Student: The target is an SDR family oxidoreductase from Xanthomonas: DSTKAAVIGLSKAIATDYVAQGVRCNAICPGTIKTPSLGQRVQALGGNEQAVWKNFTDRQPMGRLGEAREIAQLVVYLASDESSFTTGQTHIIDGGWSN

The starting binder is: MSDEDLTFFIHIPDSDDPDREEPRLEELAKKLRKELAPYGGGVTILIIPAEEPPEELRRVVSNSKVYVFEFDADDDDLDDFVEEIREVLRRYRR

This is the structural model for those sequences.
Amino acid sequence: DSTKAAVIGLSKAIATDYVAQGVRCNAICPGTIKTPSLGQRVQALGGNEQAVWKNFTDRQPMGRLGEAREIAQLVVYLASDESSFTTGQTHIIDGGWSN
Amino acid sequence: MSDEDLTFFIHIPDSDDPDREEPRLEELAKKLRKELAPYGGGVTILIIPAEEPPEELRRVVSNSKVYVFEFDADDDDLDDFVEEIREVLRRYRR
């Protein structure tokens, strides 16, 4: 999971800069989110679509894909003053899948 | 004041070459810190490492307070990307 490690490092580097006091930086790491784009990719793979979708949903302990709205709520919180003490952190929102 | 707060939501697609990606992201971090230093408070950075952002997320975060960017570490010009950020910052200096 090296792509996430580099981005997590980026967010921490930005957040820890004393010269830029007041700038907050956080990373959001979603699990699989149900989108039209994902639907098109599943169709493009061909074969048994039900089996492909089941593979995606079974990866998540919650047994379902996330919704864009669920990620958006975290984005709104992290962008607002209600998260003023939150910086330099990675926020995993993945239905229990982990790393 | 929170009515002038900015959020930069930066989507970073997966890289085909993680060894090349890391130094480019380190350089991006250095340039962003330099550009943000004069603004101090009022700026929030959100970074999402995913293949594609969800369509509804793009619609929701494209309001006047949140600016959505993509930086493709494999292809995008780093200075051009930073200039896009700088353009937004200039507008909010008023």
């Amino acid at each position: 999971d090296s792509t996430k490690a580099a981005v997590i490092g980026l967010s921490k580097a930005i957040a820890t800069d004393y010269v830029a006091q007041g700038v907050r930086c956080n990373a959001i790491c979603p699990g699989t989110i149900k989108t039209p784009s994902l639907g098109q990719r599943v169709q493009a793979l061909g074969g048994n679509e039900q089996a492909v979708w089941k593979n995606f949903t079974d990866r998540q302990p919650m047994g379902r894909l996330g919704e864009a709205r669920e990620i958006a709520q975290l984005v709104v919180y992290l962008a607002s003053d209600e998260s003023s003490f939150t910086t330099g952190q990675t926020h995993i929102i993945d239905g229990g899948w982990s790393n | 004041m929170s009515d002038e707060d900015l959020t930069f939501f930066i989507h970073i697609p997966d890289s085909d070459d993680p060894d090349r990606e890391e130094p480019r992201l380190e350089e991006l971090a250095k340039k962003l810190r330099k550009e943000l230093a004069p603004y101090g408070g009022g700026v929030t950075i959100l970074i999402i490492p995913a293949e594609e952002p969800p369509e509804e997320l793009r619609r929701v975060v494209s309001n006047s307070k949140v600016y959505v960017f993509e930086f493709d570490a494999d292809d995008d010009d780093l200075d051009d990307f930073v200039e896009e950020i700088r353009e937004v910052l200039r507008r909010y200096r008023r």

Tutor: All structures and binding outcomes here are computed predictions rather than measurements.

Student: What does V43I do? The binder's Val43 rests against target Val23, and its backbone hydrogen-bonds to target Arg24.

Tutor: It ranks level with the starting design, which remains the reference. Ile43 keeps the backbone bond, which needs no particular side chain, but loses the Val23 contact.

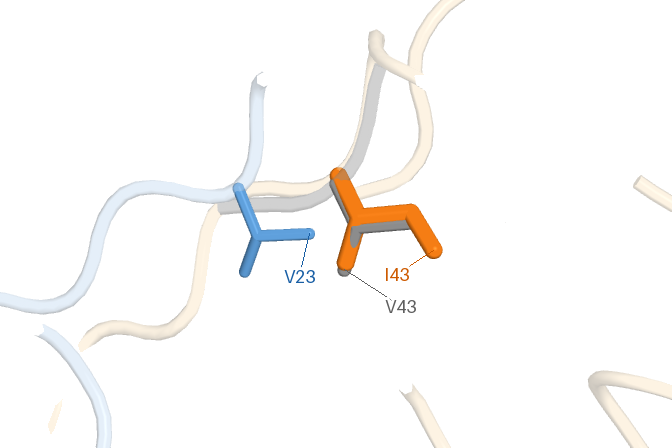
V43I beside target Val23, with old side chains gray, new ones orange and target residues blue. The close-ups each come from a single predicted structure, whose polar contacts are dashed; the discussion ignores those that don't recur across predictions.

Student: And P18G? Pro18, in the binder's first helix, has no lasting target contact.

Tutor: The ranking hardly moves. Gly18 grazes target Ser2 and binder Glu21 gains a hydrogen bond to target Thr3, to no apparent benefit.

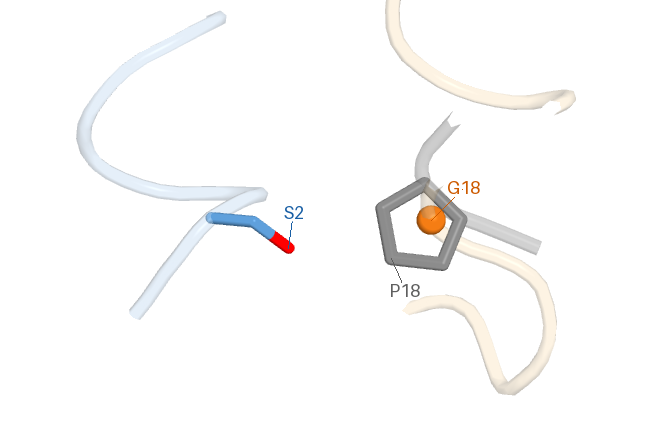
P18G near target Ser2.

Student: What about L25V+E52K+E56K? Binder Leu25 touches target Ala6 and Val7, Glu52 hydrogen-bonds to target Ser37, and Glu56 meets target Ala68.

Tutor: This variant ranks far worse, with no reliable binding arrangement predicted. A shortened hydrophobic side chain or the charge reversals could be responsible.

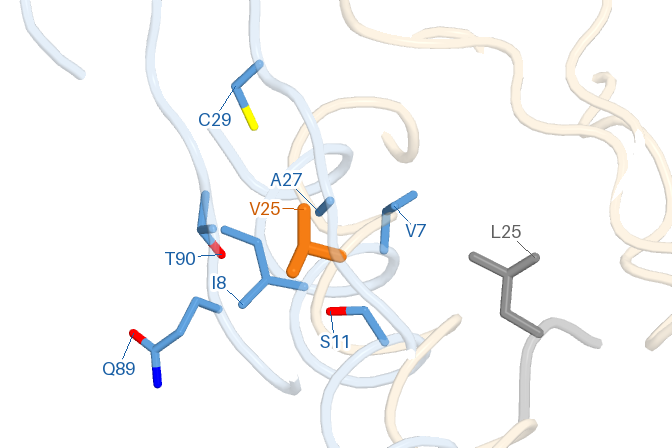
L25V overlaid on the reference pose, near target Val7, Ile8 and Ser11.

Student: Next is L36F, at a binder loop position without steady target contact.

Tutor: It ties with the reference. Phe36 lies against target Tyr18 and makes a backbone hydrogen bond to it, so added contacts need not improve a design.

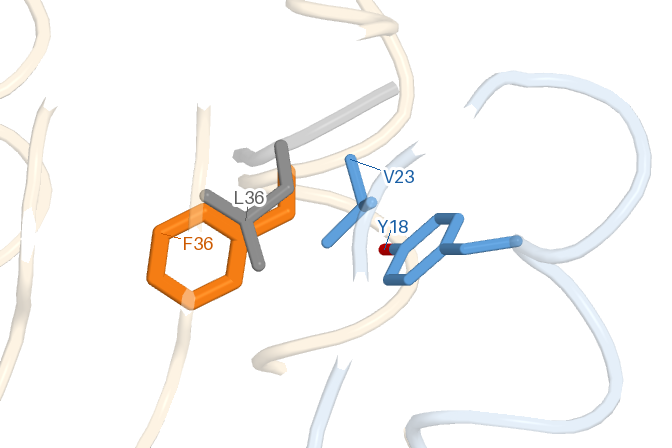
L36F with target Tyr18 and Val23.

Student: How does I12F+I45W fare? Binder Ile12 touches target Val7, while Ile45 contacts target Cys25 and pairs its backbone with Arg24 and Asn26.

Tutor: It underperforms badly in silico, leaving the binder's placement uncertain. One or both aromatic rings may be too bulky where the binder's strands meet the target.

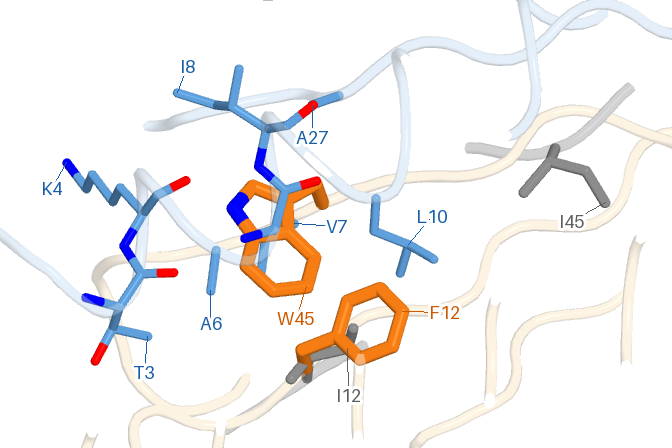
I12F+I45W overlaid on the reference pose, near target Val7, Leu10 and Ala27.

Student: And S15R+L25A+E55W? Of these binder residues, only Leu25 steadily touches the target, at Ala6 and Val7.

Tutor: It ranks far worse and has no dependable pose. Both variants that shorten Leu25 fare poorly, suggesting its reach matters, but each carries other substitutions.

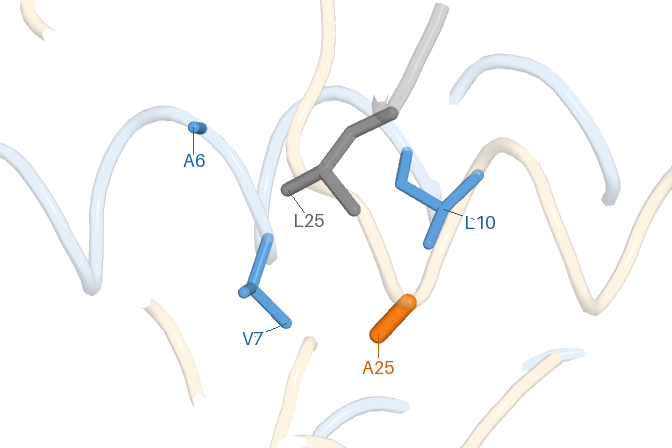
L25A overlaid on the reference pose, with target Ala6, Val7 and Leu10.

Student: What of L28K? Binder Leu28 only brushes target Leu10.

Tutor: Far worse again, without a convincing complex. Lysine probably puts a charge in hydrophobic surroundings, which could disturb the interface or the binder's own core.

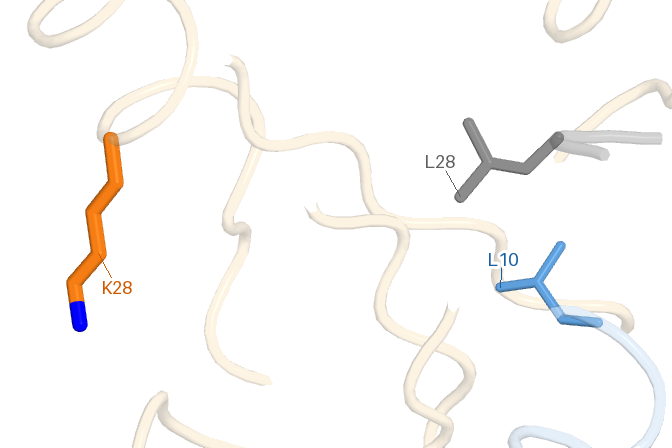
L28K overlaid on the reference pose, beside target Leu10.

Student: Then T44W+I45M? Binder Thr44 sits against target Ala79, and Ile45 against target Cys25.

Tutor: The variant ranks worse, and its pose is doubtful. Both original residues branch next to the backbone, which favors a strand, and losing that may loosen the pairing. Tryptophan's bulk could also contribute.

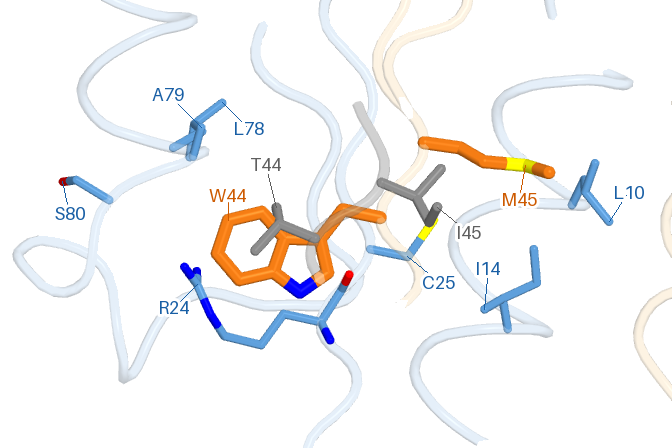
T44W+I45M near target Cys25, Leu78 and Ala79.

Student: What happens with I48N? Binder Ile48 leans on target Pro30.

Tutor: It underperforms by a wide margin, with no trustworthy placement. Polar asparagine likely covers the proline ring poorly, and it is also less suited to a strand.

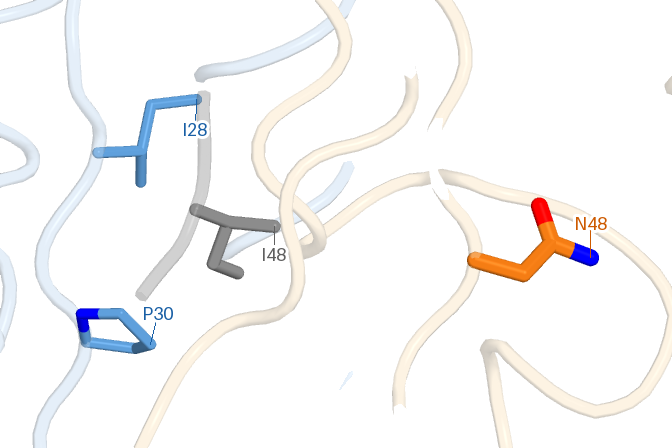
I48N overlaid on the reference pose, with target Ile28 and Pro30.

Student: And P53L? Binder Pro53 is in a loop, with no persistent target contact.

Tutor: This outperforms the starting design in silico and becomes the reference. Leu53 makes no steady contact either, so contacts don't explain the gain. Removing proline may let the loop settle differently.

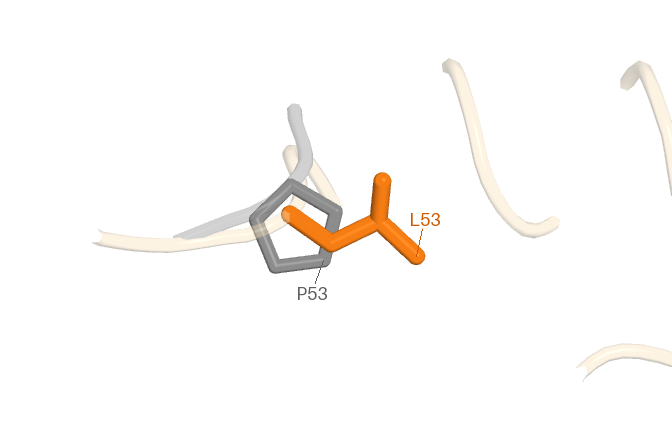
P53L, with no target residue close enough to draw.

Student: On that reference, what about P18T+V43Y+L46M? Binder Pro18 skims target Ser2, Val43 backbone-bonds to target Arg24, and Leu46 contacts target Val75, Leu78 and Ala79.

Tutor: It ranks far worse, and no reliable pose emerges. Position 18 tolerated glycine, so suspicion leans toward the strand, where tyrosine may crowd the target or methionine fit it less snugly.

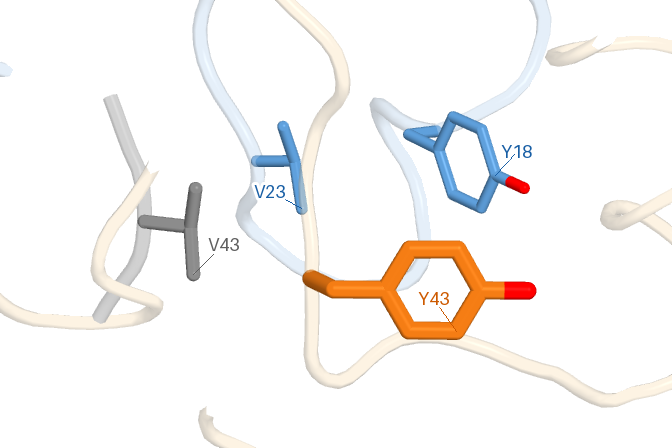
V43Y overlaid on the reference pose, near target Tyr18 and Val23.

Student: And E22Q? Binder Glu22 lightly touches target Ala6.

Tutor: The ranking is essentially unchanged, so the reference stands. Gln22 makes the same faint contact, suggesting the charge matters little.

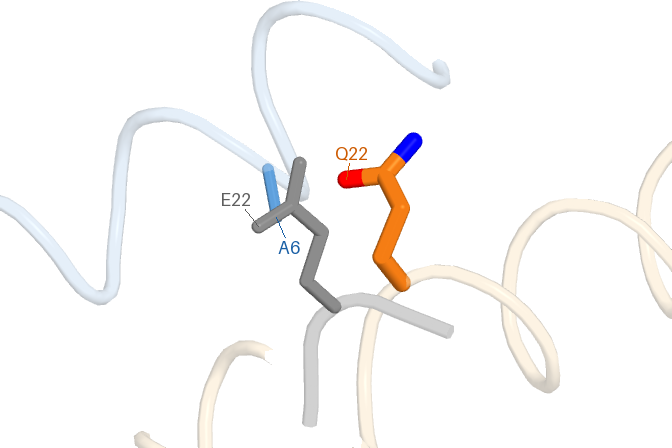
E22Q beside target Ala6.

Student: How about F9I+G42T? Binder Phe9 rests on target Val75, and Gly42 grazes target Gly22.

Tutor: The pair ranks better and is carried forward. Both new residues touch those same partners only lightly. Binder Pro54 gains target Ala68, Leu57 trades target Ile71 for Val75, and Gly41 loses its backbone bond to target Gln21. Isoleucine and threonine both favor strands and may steady the binder's sheet, though neither can be credited alone.

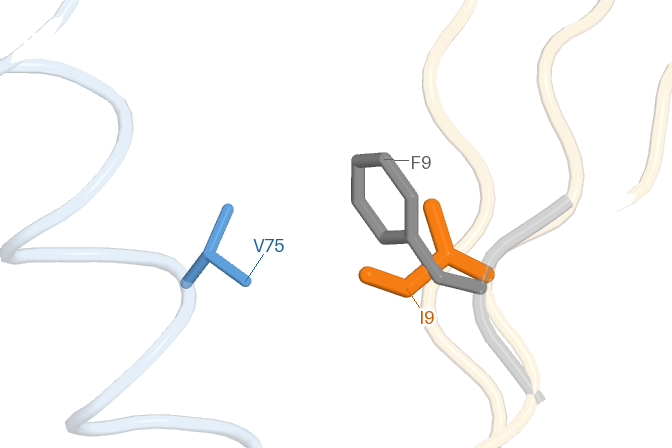
F9I beside target Val75.

Student: Next, Y39G+V43I+I47L? Binder Tyr39 has no steady contact, and Val43 backbone-bonds to target Gly22 and Arg24. Ile47 touches target Val7, Leu10, Ser11 and Cys25, pairing its backbone with Asn26 and Ile28.

Tutor: It outperforms the reference in silico and replaces it. Leu47 keeps those contacts and adds target Ala27, Ile43 adds target Val23, and Gly39 stays clear. Binder Leu32 and Leu36 gain backbone hydrogen bonds to target Tyr18, while a few contacts elsewhere lapse. Leucine may fill its pocket better, or glycine may relax the loop. V43I alone made no difference earlier.

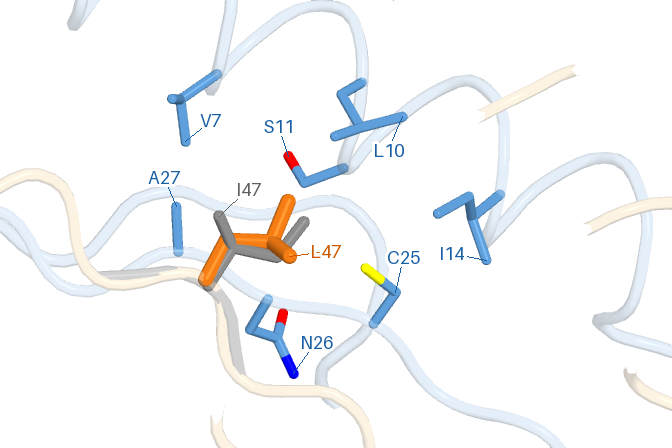
I47L among target Val7, Leu10, Ser11, Cys25 and Ala27.

Student: What does L32S+L46F+P49F do? Binder Leu32 has that bond to Tyr18, Leu46 touches target Val75 and Leu78, and Pro49 meets target Val7 and Cys29.

Tutor: It ranks far worse, with the pose unresolved. The phenylalanines may overfill close-fitting sites, or serine may deprive the binder's helix of hydrophobic support.

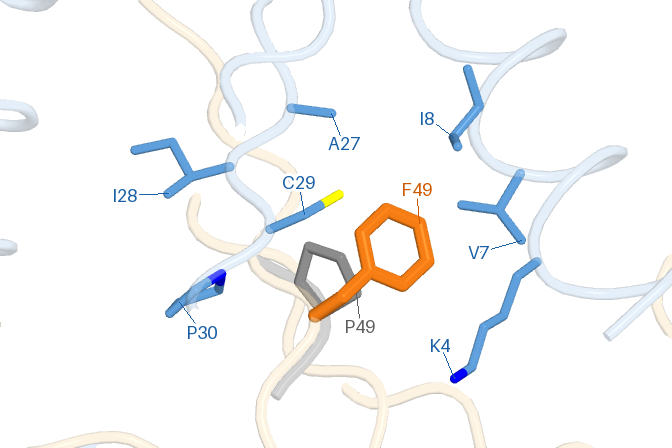
P49F overlaid on no other substitution's view, near target Val7 and Cys29.

Student: And P38R+A50D+D80A? Binder Pro38 contacts target Gln21 and Val23, Ala50 touches target Pro30, and Asp80 has no lasting contact.

Tutor: This underperforms heavily in silico. The binder shifts, none of the new residues holds a target contact, and the bonds from Leu32 and Leu36 to target Tyr18 disappear. Placing charges against the nonpolar Val23 and Pro30 is a plausible cause.

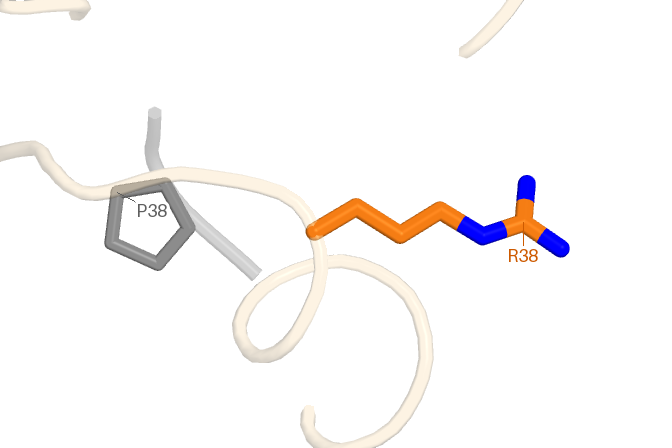
P38R with the old binder overlaid on the new pose, and no target residue close enough to draw.

Student: Which design is best overall?

Tutor: The one carrying F9I+Y39G+G42T+V43I+I47L+P53L, which ranks far better than the start and has a confidently predicted interface: MSDEDLTFIIHIPDSDDPDREEPRLEELAKKLRKELAPGGGTITILLIPAEELPEELRRVVSNSKVYVFEFDADDDDLDDFVEEIREVLRRYRR

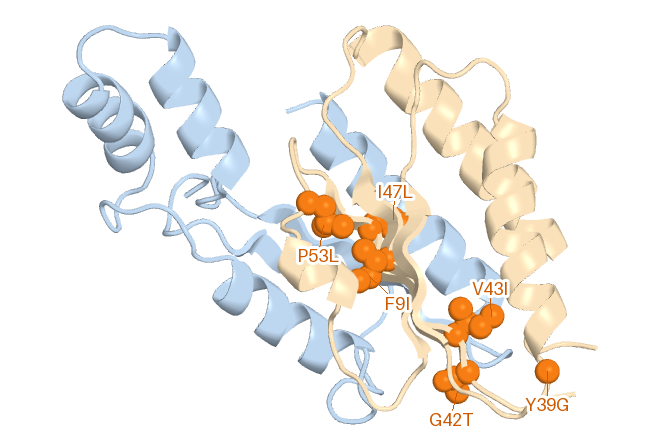
The final complex, with the target pale blue, the binder pale orange and changed side chains as orange spheres.

Student: So what does this target want from a binder?

Tutor: The predictions favor a strand whose backbone, at binder positions 43, 45 and 47, pairs with the target from Gly22 to Ile28. They favor medium-sized aliphatic side chains along it: valine or isoleucine at 43, Ile45 against target Cys25, Leu46 against Val75 and Leu78, Leu47 between Val7, Leu10 and Ala27, and Ile48 over Pro30.

Around that strand, binder Ile12 and Leu25 cover the target helix bearing Ala6, Val7 and Leu10, while Leu57 covers target Ile71, Ala72 and Val75. Compact Pro38, Pro49 and Ala50 fit the edges, and binder Arg33 forms a salt bridge with target Asp17.

The clearest things to avoid are a charge at 28 and a polar residue at 48, as L28K and I48N show singly. Combined substitutions also argue, less firmly, against large aromatics on the pairing strand, shortening Leu25, and charges at 38 or 50.